# Editing a minibinder against lumazine synthase

The target is bacterial 6,7-dimethyl-8-ribityllumazine synthase.

Target sequence: MPTTIRGEIQGAGLRIGIVAARFNEVVTDRLLQGALKALAEVGVREEDIEVVRVPGAFEVPFAADLLAGRGRFDAIVCLGAIVRGETQHHEFIARAVFSALQQIQLTRHIPVALGILTTDNLEQALQRSRDDTGNKGYEAARVAIECAQLHRQLG

Starting binder: SMTPKEKKRLFTNQGLDIIYAILKNAGPEYADPKNPALTKKAMRKTAKKLFPGVEGDDFEEFVDISFEALEDLFQ

In silico complex, binder last:
Amino acid sequence: MPTTIRGEIQGAGLRIGIVAARFNEVVTDRLLQGALKALAEVGVREEDIEVVRVPGAFEVPFAADLLAGRGRFDAIVCLGAIVRGETQHHEFIARAVFSALQQIQLTRHIPVALGILTTDNLEQALQRSRDDTGNKGYEAARVAIECAQLHRQLG
Amino acid sequence: SMTPKEKKRLFTNQGLDIIYAILKNAGPEYADPKNPALTKKAMRKTAKKLFPGVEGDDFEEFVDISFEALEDLFQ
């Protein structure tokens, strides 16, 4: 069997930055609670988490870049909801946001986990923000932890 | 007992679960802020099923807060 390297989902000693959009606040608050729950479950201390709120998903990359540039976080978790609207604005916003977040991850060499919903309808958004392990914020937080541990092993 | 702020947060979160159940089981026409009478009727039915412990004056507050959560989803 080849040597396999993976990050353990163990958060003790990690510092996590969270950028959470406010738009669709009832949904994004649930994503934030899911992320915080996942971080607590894996041992991230509350004092080692910093939460930054921004108006909407379009502003998430700006804040994520600022946090990543400070050099004191092991991973960034990005949370938001991009709502299907009357125009094609939602598609443009999603592409811009996801491209920018990937570039931040690659240029800053820090995991940037994606917990931003891009759903066609309200039911899907509510399903992915429920208080269970299918919560997109919960999933993104676990991805961030695994990637942070991987980064420590490979860095 | 809960503070008013804690109650509002709890009822908002539970209200989102009510909205999800309506959308899944009945359809979007029963969760429409432009039709409050039909929507609140569905919310009352669903709330009694999912959250039977919410009674009295709290029940009507719960329904009102659930409707506010729906309105916030449509802003």
């Amino acid at each position: 069997m080849p040597t396999t390297i993976r990050g353990e989902i163990q958060g003790a000693g990690l510092r996590i930055g969270i950028v959470a959009a406010r738009f669709n606040e009832v949904v994004t608050d649930r994503l934030l609670q899911g992320a915080l729950k996942a971080l607590a479950e894996v041992g991230v201390r509350e004092e080692d988490i910093e939460v930054v709120r921004v108006p909407g998903a379009f502003e998430v990359p700006f804040a994520a870049d600022l946090l990543a540039g400070r050099g004191r976080f092991d991973a960034i978790v990005c949370l938001g909801a991009i709502v299907r609207g009357e125009t094609q604005h939602h598609e443009f916003i999603a592409r811009a946001v996801f491209s920018a977040l990937q570039q931040i991850q690659l240029t800053r060499h820090i995991p940037v986990a994606l917990g931003i919903l891009t759903t066609d309808n309200l039911e899907q958004a509510l399903q992915r923000s429920r208080d269970d392990t299918g919560n997109k914020g919960y999933e993104a937080a676990r991805v961030a932890i695994e990637c942070a541990q991987l980064h420590r092993q490979l860095g | 007992s809960m503070t008013p702020k804690e109650k509002k947060r709890l009822f908002t979160n539970q209200g989102l679960d009510i909205i999800y159940a309506i959308l899944k089981n009945a359809g979007p026409e029963y969760a429409d802020p432009k039709n409050p009478a039909l929507t609140k009727k569905a919310m009352r039915k669903t709330a009694k099923k999912l959250f039977p412990g919410v009674e009295g004056d709290d029940f009507e507050e719960f329904v009102d807060i659930s409707f506010e959560a729906l309105e916030d989803l449509f802003q």

All structures and binding effects here are model predictions, and experiments might show otherwise.

## Step 1: D32N and D72S

Problem: The binder's loop residue Asp32 has no steady target contact, and Asp72, in helix 3, grazes the target's Val26. Are D32N and D72S tolerated without loss of affinity?

Solution: Yes, and predicted affinity even improves, so this variant replaces the starting design as the reference. Asn32 stays clear, Ser72 brushes the target's Asn24 and Val26, and the binder's Leu73 loses the target's Leu126. These contacts do not explain the gain.

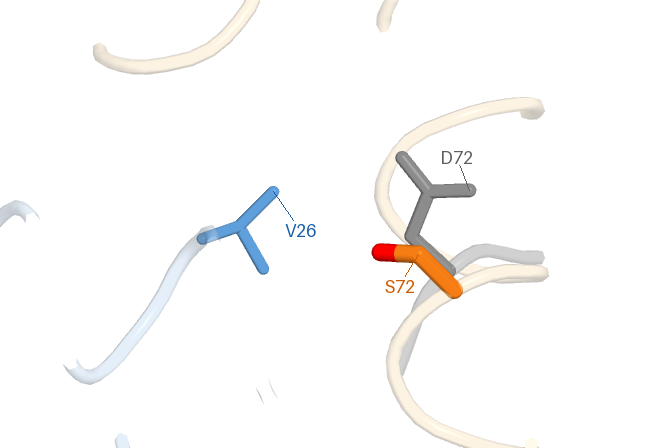
D72S beside target Val26, with the old side chain gray, the new one orange and the target blue. The close-ups each come from a single predicted structure, whose polar contacts are dashed; only those that persist from model to model count as bonds in the text.

## Step 2: L16D, L23E and K24R

Problem: In binder helix 1, Leu16 rests against target Val26, Arg30 and Leu126, Leu23 meets Leu122 and Glu123, and Lys24 grazes Glu123. Is the L16D, L23E, K24R variant worse at binding than the reference?

Solution: Yes, it is predicted to be far worse, with no reliable placement. Burying carboxylates against greasy side chains is probably costly, and Glu23 may also repel target Glu123.

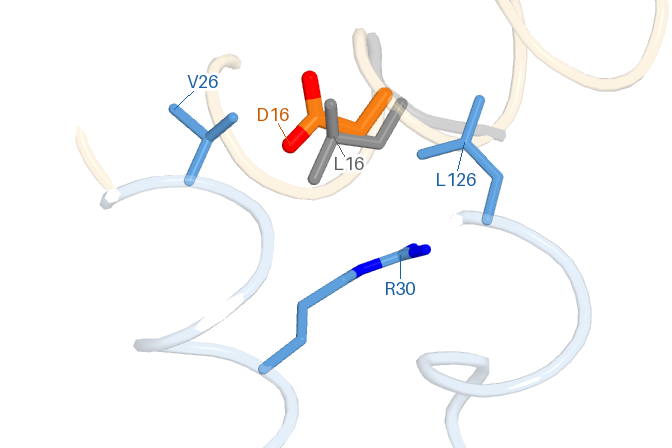
L16D overlaid on the earlier pose, with target Val26, Arg30 and Leu126.

## Step 3: L73I and Q75W

Problem: In the binder's tail, Leu73 contacts target Val26 and Leu122, while Gln75 skims Phe23. Would L73I with Q75W hurt how this binder sticks?

Solution: Yes, the pair is predicted to hurt badly. Its position on the target becomes uncertain, leaving no dependable contacts to explain why.

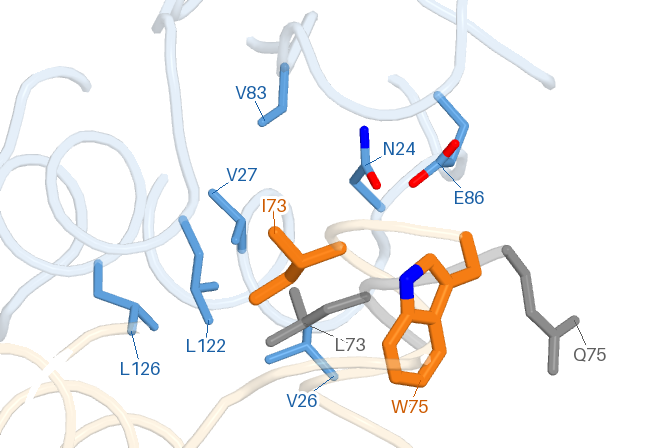
L73I and Q75W, with target residues including Val26, Val83 and Leu122.

## Step 4: D17Q and K24H

Problem: Binder Asp17 forms a salt bridge with target Arg30, and binder Lys24 lightly touches target Glu123. Are D17Q and K24H a gain or a loss for binding?

Solution: Seemingly a large loss, as the predicted complex is no longer well defined. Glutamine lacks the charge to pair with Arg30, a plausible cause, though His24 may contribute.

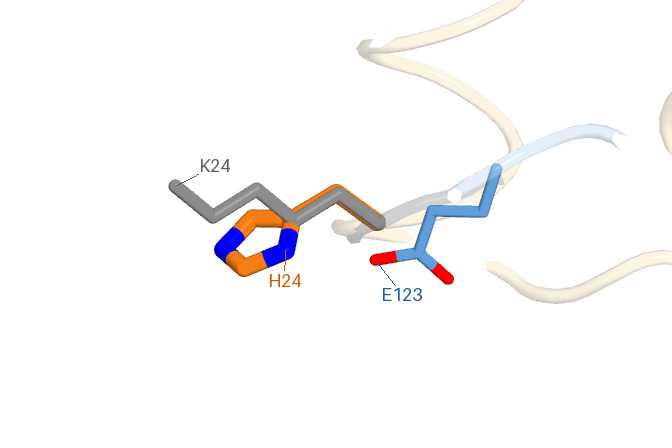
K24H overlaid on the earlier pose, with target Glu123.

## Step 5: D17G, Y20N and Q75F

Problem: Binder Tyr20, in helix 1, lies across target Glu123, Leu126, Gln127 and Arg130, hydrogen bonding to Gln127. Binder Asp17 pairs with Arg30, and Gln75 skims Phe23. Determine whether binding rises after D17G, Y20N and Q75F.

Solution: No, predicted binding falls sharply, and no trustworthy arrangement emerges. Losing both the salt bridge and the broad ring probably matters, and glycine can weaken a helix.

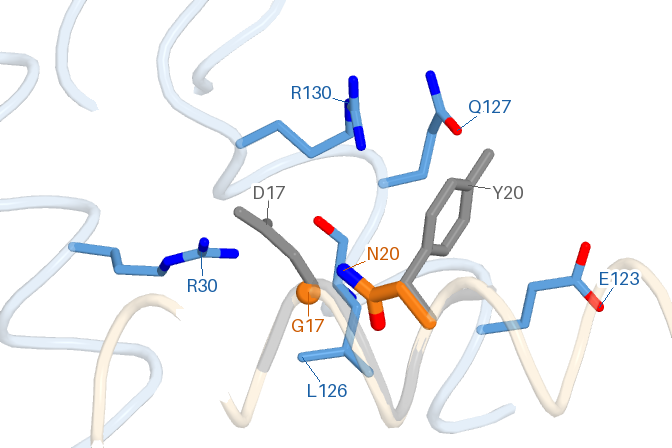
Y20N and D17G overlaid on the earlier pose, with target residues including Arg30, Leu126 and Gln127.

## Step 6: R9K, N13D and Y20M

Problem: Along binder helix 1, Arg9 brushes target Asp29 and Gln33, Asn13 hydrogen bonds to Arg30, and Tyr20 covers the patch around Leu126. Is the R9K, N13D, Y20M variant predicted to improve on the reference?

Solution: No, it is a large setback, with an uncertain binding position. Methionine offers neither tyrosine's flat face nor its hydroxyl, though any of these edits could be responsible.

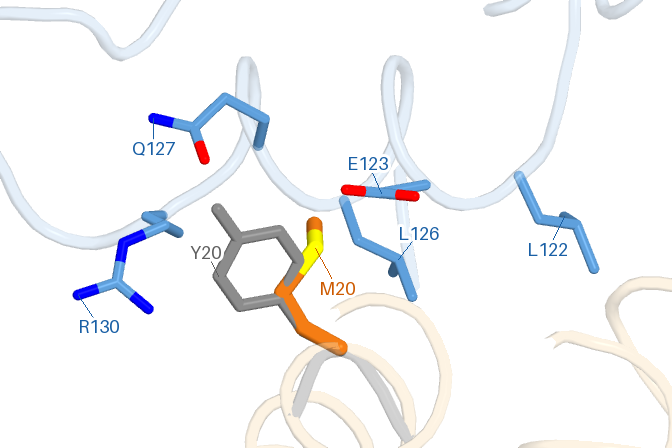
Y20M overlaid on the earlier pose, with target residues including Glu123, Leu126 and Gln127.

## Step 7: Q75W

Problem: The binder's terminal Gln75 only skims target Phe23. Is Q75W alone tolerated without loss of affinity?

Solution: Yes, predicted affinity is about unchanged, and the reference keeps Gln75. Trp75 reaches target Val83 and Leu122, but that hydrophobic contact apparently brings no net benefit here.

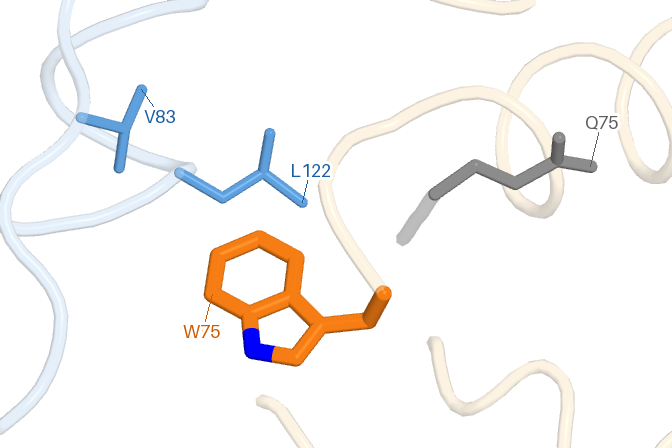
Q75W with target Val83 and Leu122, the old binder overlaid on the new pose.

## Step 8: N13S, D17S and L23I

Problem: Binder Asn13 and Asp17 both hold target Arg30, while binder Leu23 leans on target Leu122 and Glu123. Is the N13S, D17S, L23I variant worse at binding than the reference?

Solution: Yes, far worse in the prediction, which cannot settle its position. Short, neutral serines probably hold Arg30 poorly, and isoleucine's branching may fit less well.

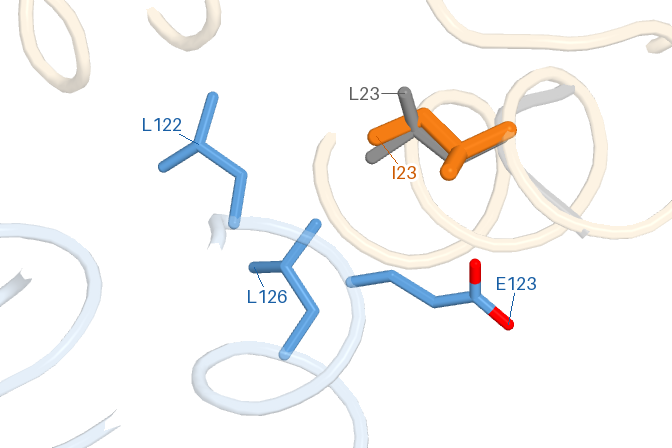
L23I overlaid on the earlier pose, with target Leu122, Glu123 and Leu126.

## Step 9: I19L and Y20M

Problem: Binder Ile19 and Tyr20 both contact target Leu126, with Tyr20 also reaching Glu123, Gln127 and Arg130. Would I19L with Y20M hurt binding?

Solution: Yes, it is predicted to hurt greatly, and the docking is unreliable. Y20M recurs from step 6, suggesting the ring matters, although it is never tested alone.

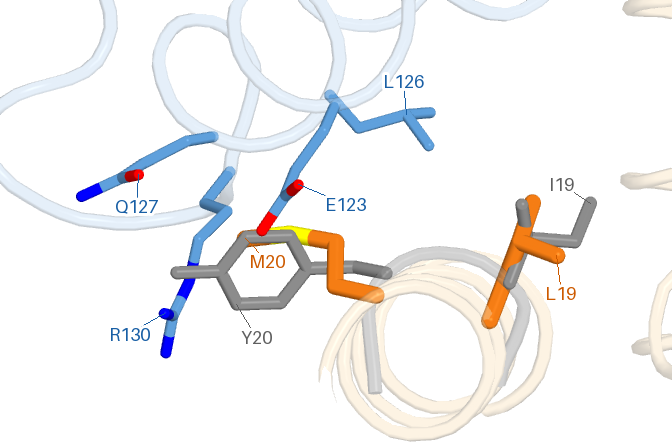
Y20M and I19L, with target Glu123, Leu126, Gln127 and Arg130.

## Step 10: D17G and Q75R

Problem: Binder Asp17 pairs with target Arg30, and binder Gln75 sits at the edge of target Phe23. Are D17G and Q75R a gain or a loss?

Solution: Seemingly a heavy loss, with no convincing complex predicted. Every variant lacking Asp17 fares this way, which points to the salt bridge, though each carries other edits.

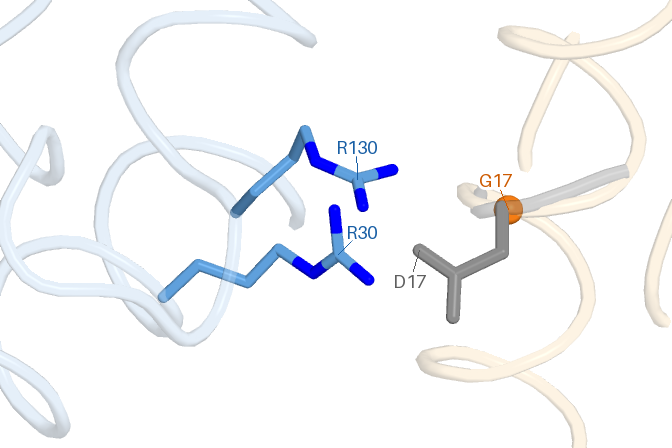
D17G overlaid on the earlier pose, with target Arg30 and Arg130.

## Step 11: F74M and Q75W

Problem: In the binder's tail, Phe74 rests on target Leu122 and Gln75 grazes Phe23. Determine whether binding rises after F74M and Q75W.

Solution: Yes, predicted binding rises, and both edits join the reference. Met74 contacts target Phe23 and Asn24, with a backbone hydrogen bond to Asn24. Trp75 nestles among target Asn24, Val27, Val83, Asn121, Leu122 and Ala125. Since Q75W alone is neutral, F74M makes the difference, perhaps by vacating Leu122 so the tryptophan can settle in.

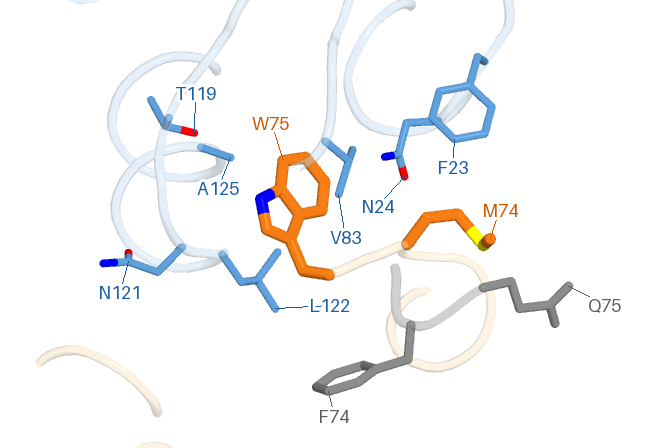
Q75W and F74M with target residues including Phe23, Asn24 and Leu122, the old binder overlaid on the new pose.

## Step 12: L73I

Problem: Binder Leu73 sits against target Val26 and Leu122. Is L73I predicted to improve on the reference?

Solution: Yes, it is an improvement and is carried forward. Ile73 keeps both partners, and binder Trp75 gains target Ala81, perhaps through a shift in the tail. This variant differs from step 3's only by Met74, so the tail residues appear to depend on one another.

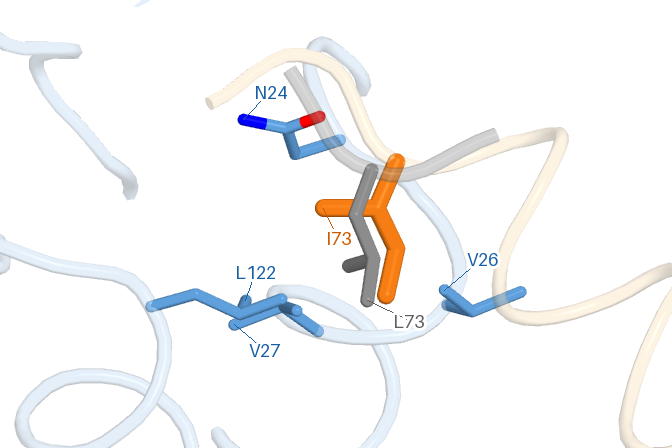
L73I, with target Asn24, Val26, Val27 and Leu122.

## Step 13: Y20E and W75Q

Problem: Binder Tyr20 spans target Glu123, Leu126, Gln127 and Arg130. Binder Trp75 fills the site around Val83 and Leu122, hydrogen bonding to the backbone of target Asn121. Are Y20E and W75Q tolerated without loss of affinity?

Solution: No, much predicted affinity is lost. Glu20 gives up target Glu123 but forms a salt bridge with Arg130. Gln75 makes no lasting contact, and binder Met74 releases target Phe23 and Asn24. The new charge pair apparently cannot replace the lost aromatic packing.

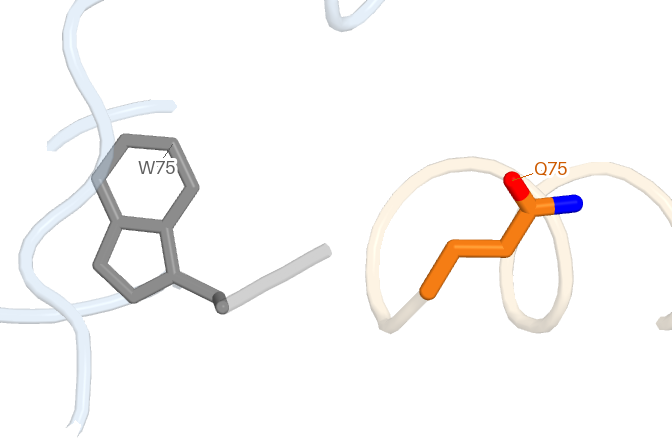
W75Q, the old binder overlaid on the new pose, with no target residue close enough to draw.

## Step 14: L10K, Q14E and F62L

Problem: Binder Leu10 and Gln14, in helix 1, and Phe62, in helix 3, have no steady target contacts. Is the L10K, Q14E, F62L variant worse at binding than the reference?

Solution: No, it is predicted to be better and becomes the reference. The new residues also stay off the target. Binder Asn13 trades a hydrogen bond to target Arg30 for packing, and Leu16 loses Arg30. The contacts leave the gain unexplained, though Lys10 and Glu14, a turn apart, might stabilize their helix.

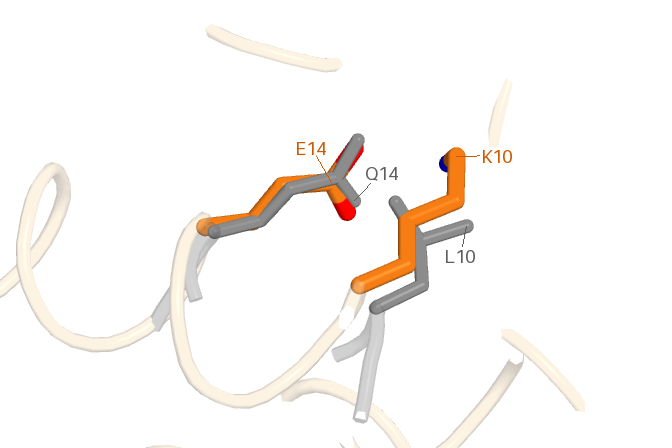
L10K and Q14E, with no target residue close enough to draw.

## Step 15: L16Y, S72D and M74F

Problem: Binder Leu16 contacts target Val26 and Leu126, Ser72 brushes Asn24 and Val26, and Met74 holds Phe23 and Asn24. Would L16Y, S72D and M74F hurt binding?

Solution: Yes, severely, and the predicted placement becomes doubtful. Tyrosine may crowd Leu16's spot, and restoring Phe74 recreates step 3's trio at positions 73 to 75. The individual effects cannot be separated.

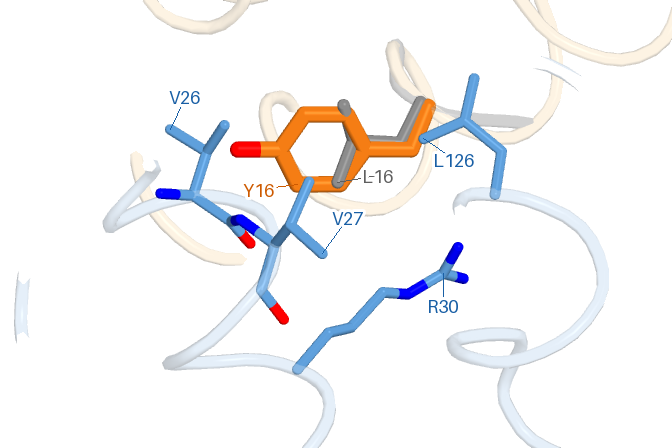
L16Y overlaid on the earlier pose, with target Val26, Val27, Arg30 and Leu126.

## Step 16: T12I and W75Y

Problem: Binder Thr12, in helix 1, touches target Val26, while Trp75 contacts Asn24, Ala81, Val83, Asn121, Leu122 and Ala125. Are T12I and W75Y a gain or a loss?

Solution: Seemingly a large loss in predicted binding. Ile12 keeps target Val26, and packing against Arg30 passes from binder Asn13 to Leu16. Tyr75 retains only target Val83, so its smaller ring is the likelier cause.

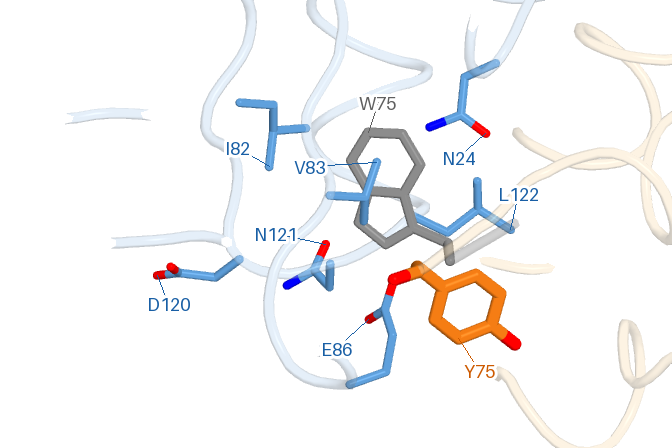
W75Y, with target residues including Asn24, Val83, Asn121 and Leu122.

## What this target wants

The best design is the step 14 reference, predicted to bind far better than the start, with a confidently modelled interface. It carries L10K, Q14E, D32N, F62L, D72S, L73I, F74M and Q75W.

Final binder: SMTPKEKKRKFTNEGLDIIYAILKNAGPEYANPKNPALTKKAMRKTAKKLFPGVEGDDFEELVDISFEALESIMW

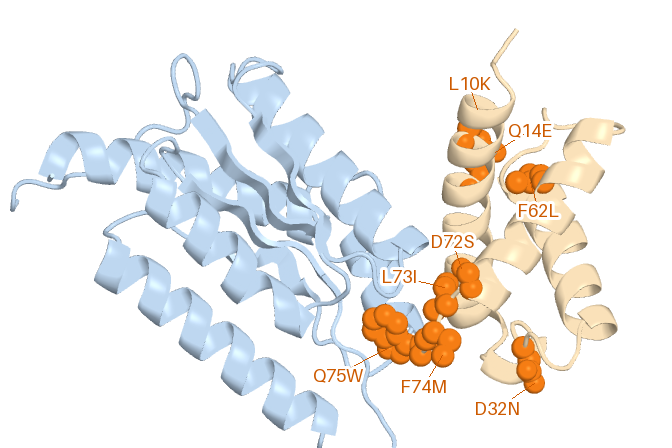
The final complex, with the target pale blue, the binder pale orange and the changed side chains as orange spheres.

On binder helix 1, the predictions favor aliphatic side chains at 16, 19 and 23 over the target's Val26, Leu122 and Leu126. They also favor Tyr20 across the patch from Glu123 to Arg130, and acidic Asp17 with neighboring Asn13 at Arg30. These preferences are inferred from grouped edits.

In the binder's tail, they favor a combination: branched Ile73 against target Val26 and Leu122, flexible Met74 by Phe23 and Asn24, and large, aromatic Trp75 among Ala81, Val83 and Leu122.

The predictions argue against acids at binder positions 16 and 23, removing Asp17's charge, replacing Tyr20's ring, shrinking Trp75 once it is seated, and placing Phe74 between Ile73 and Trp75.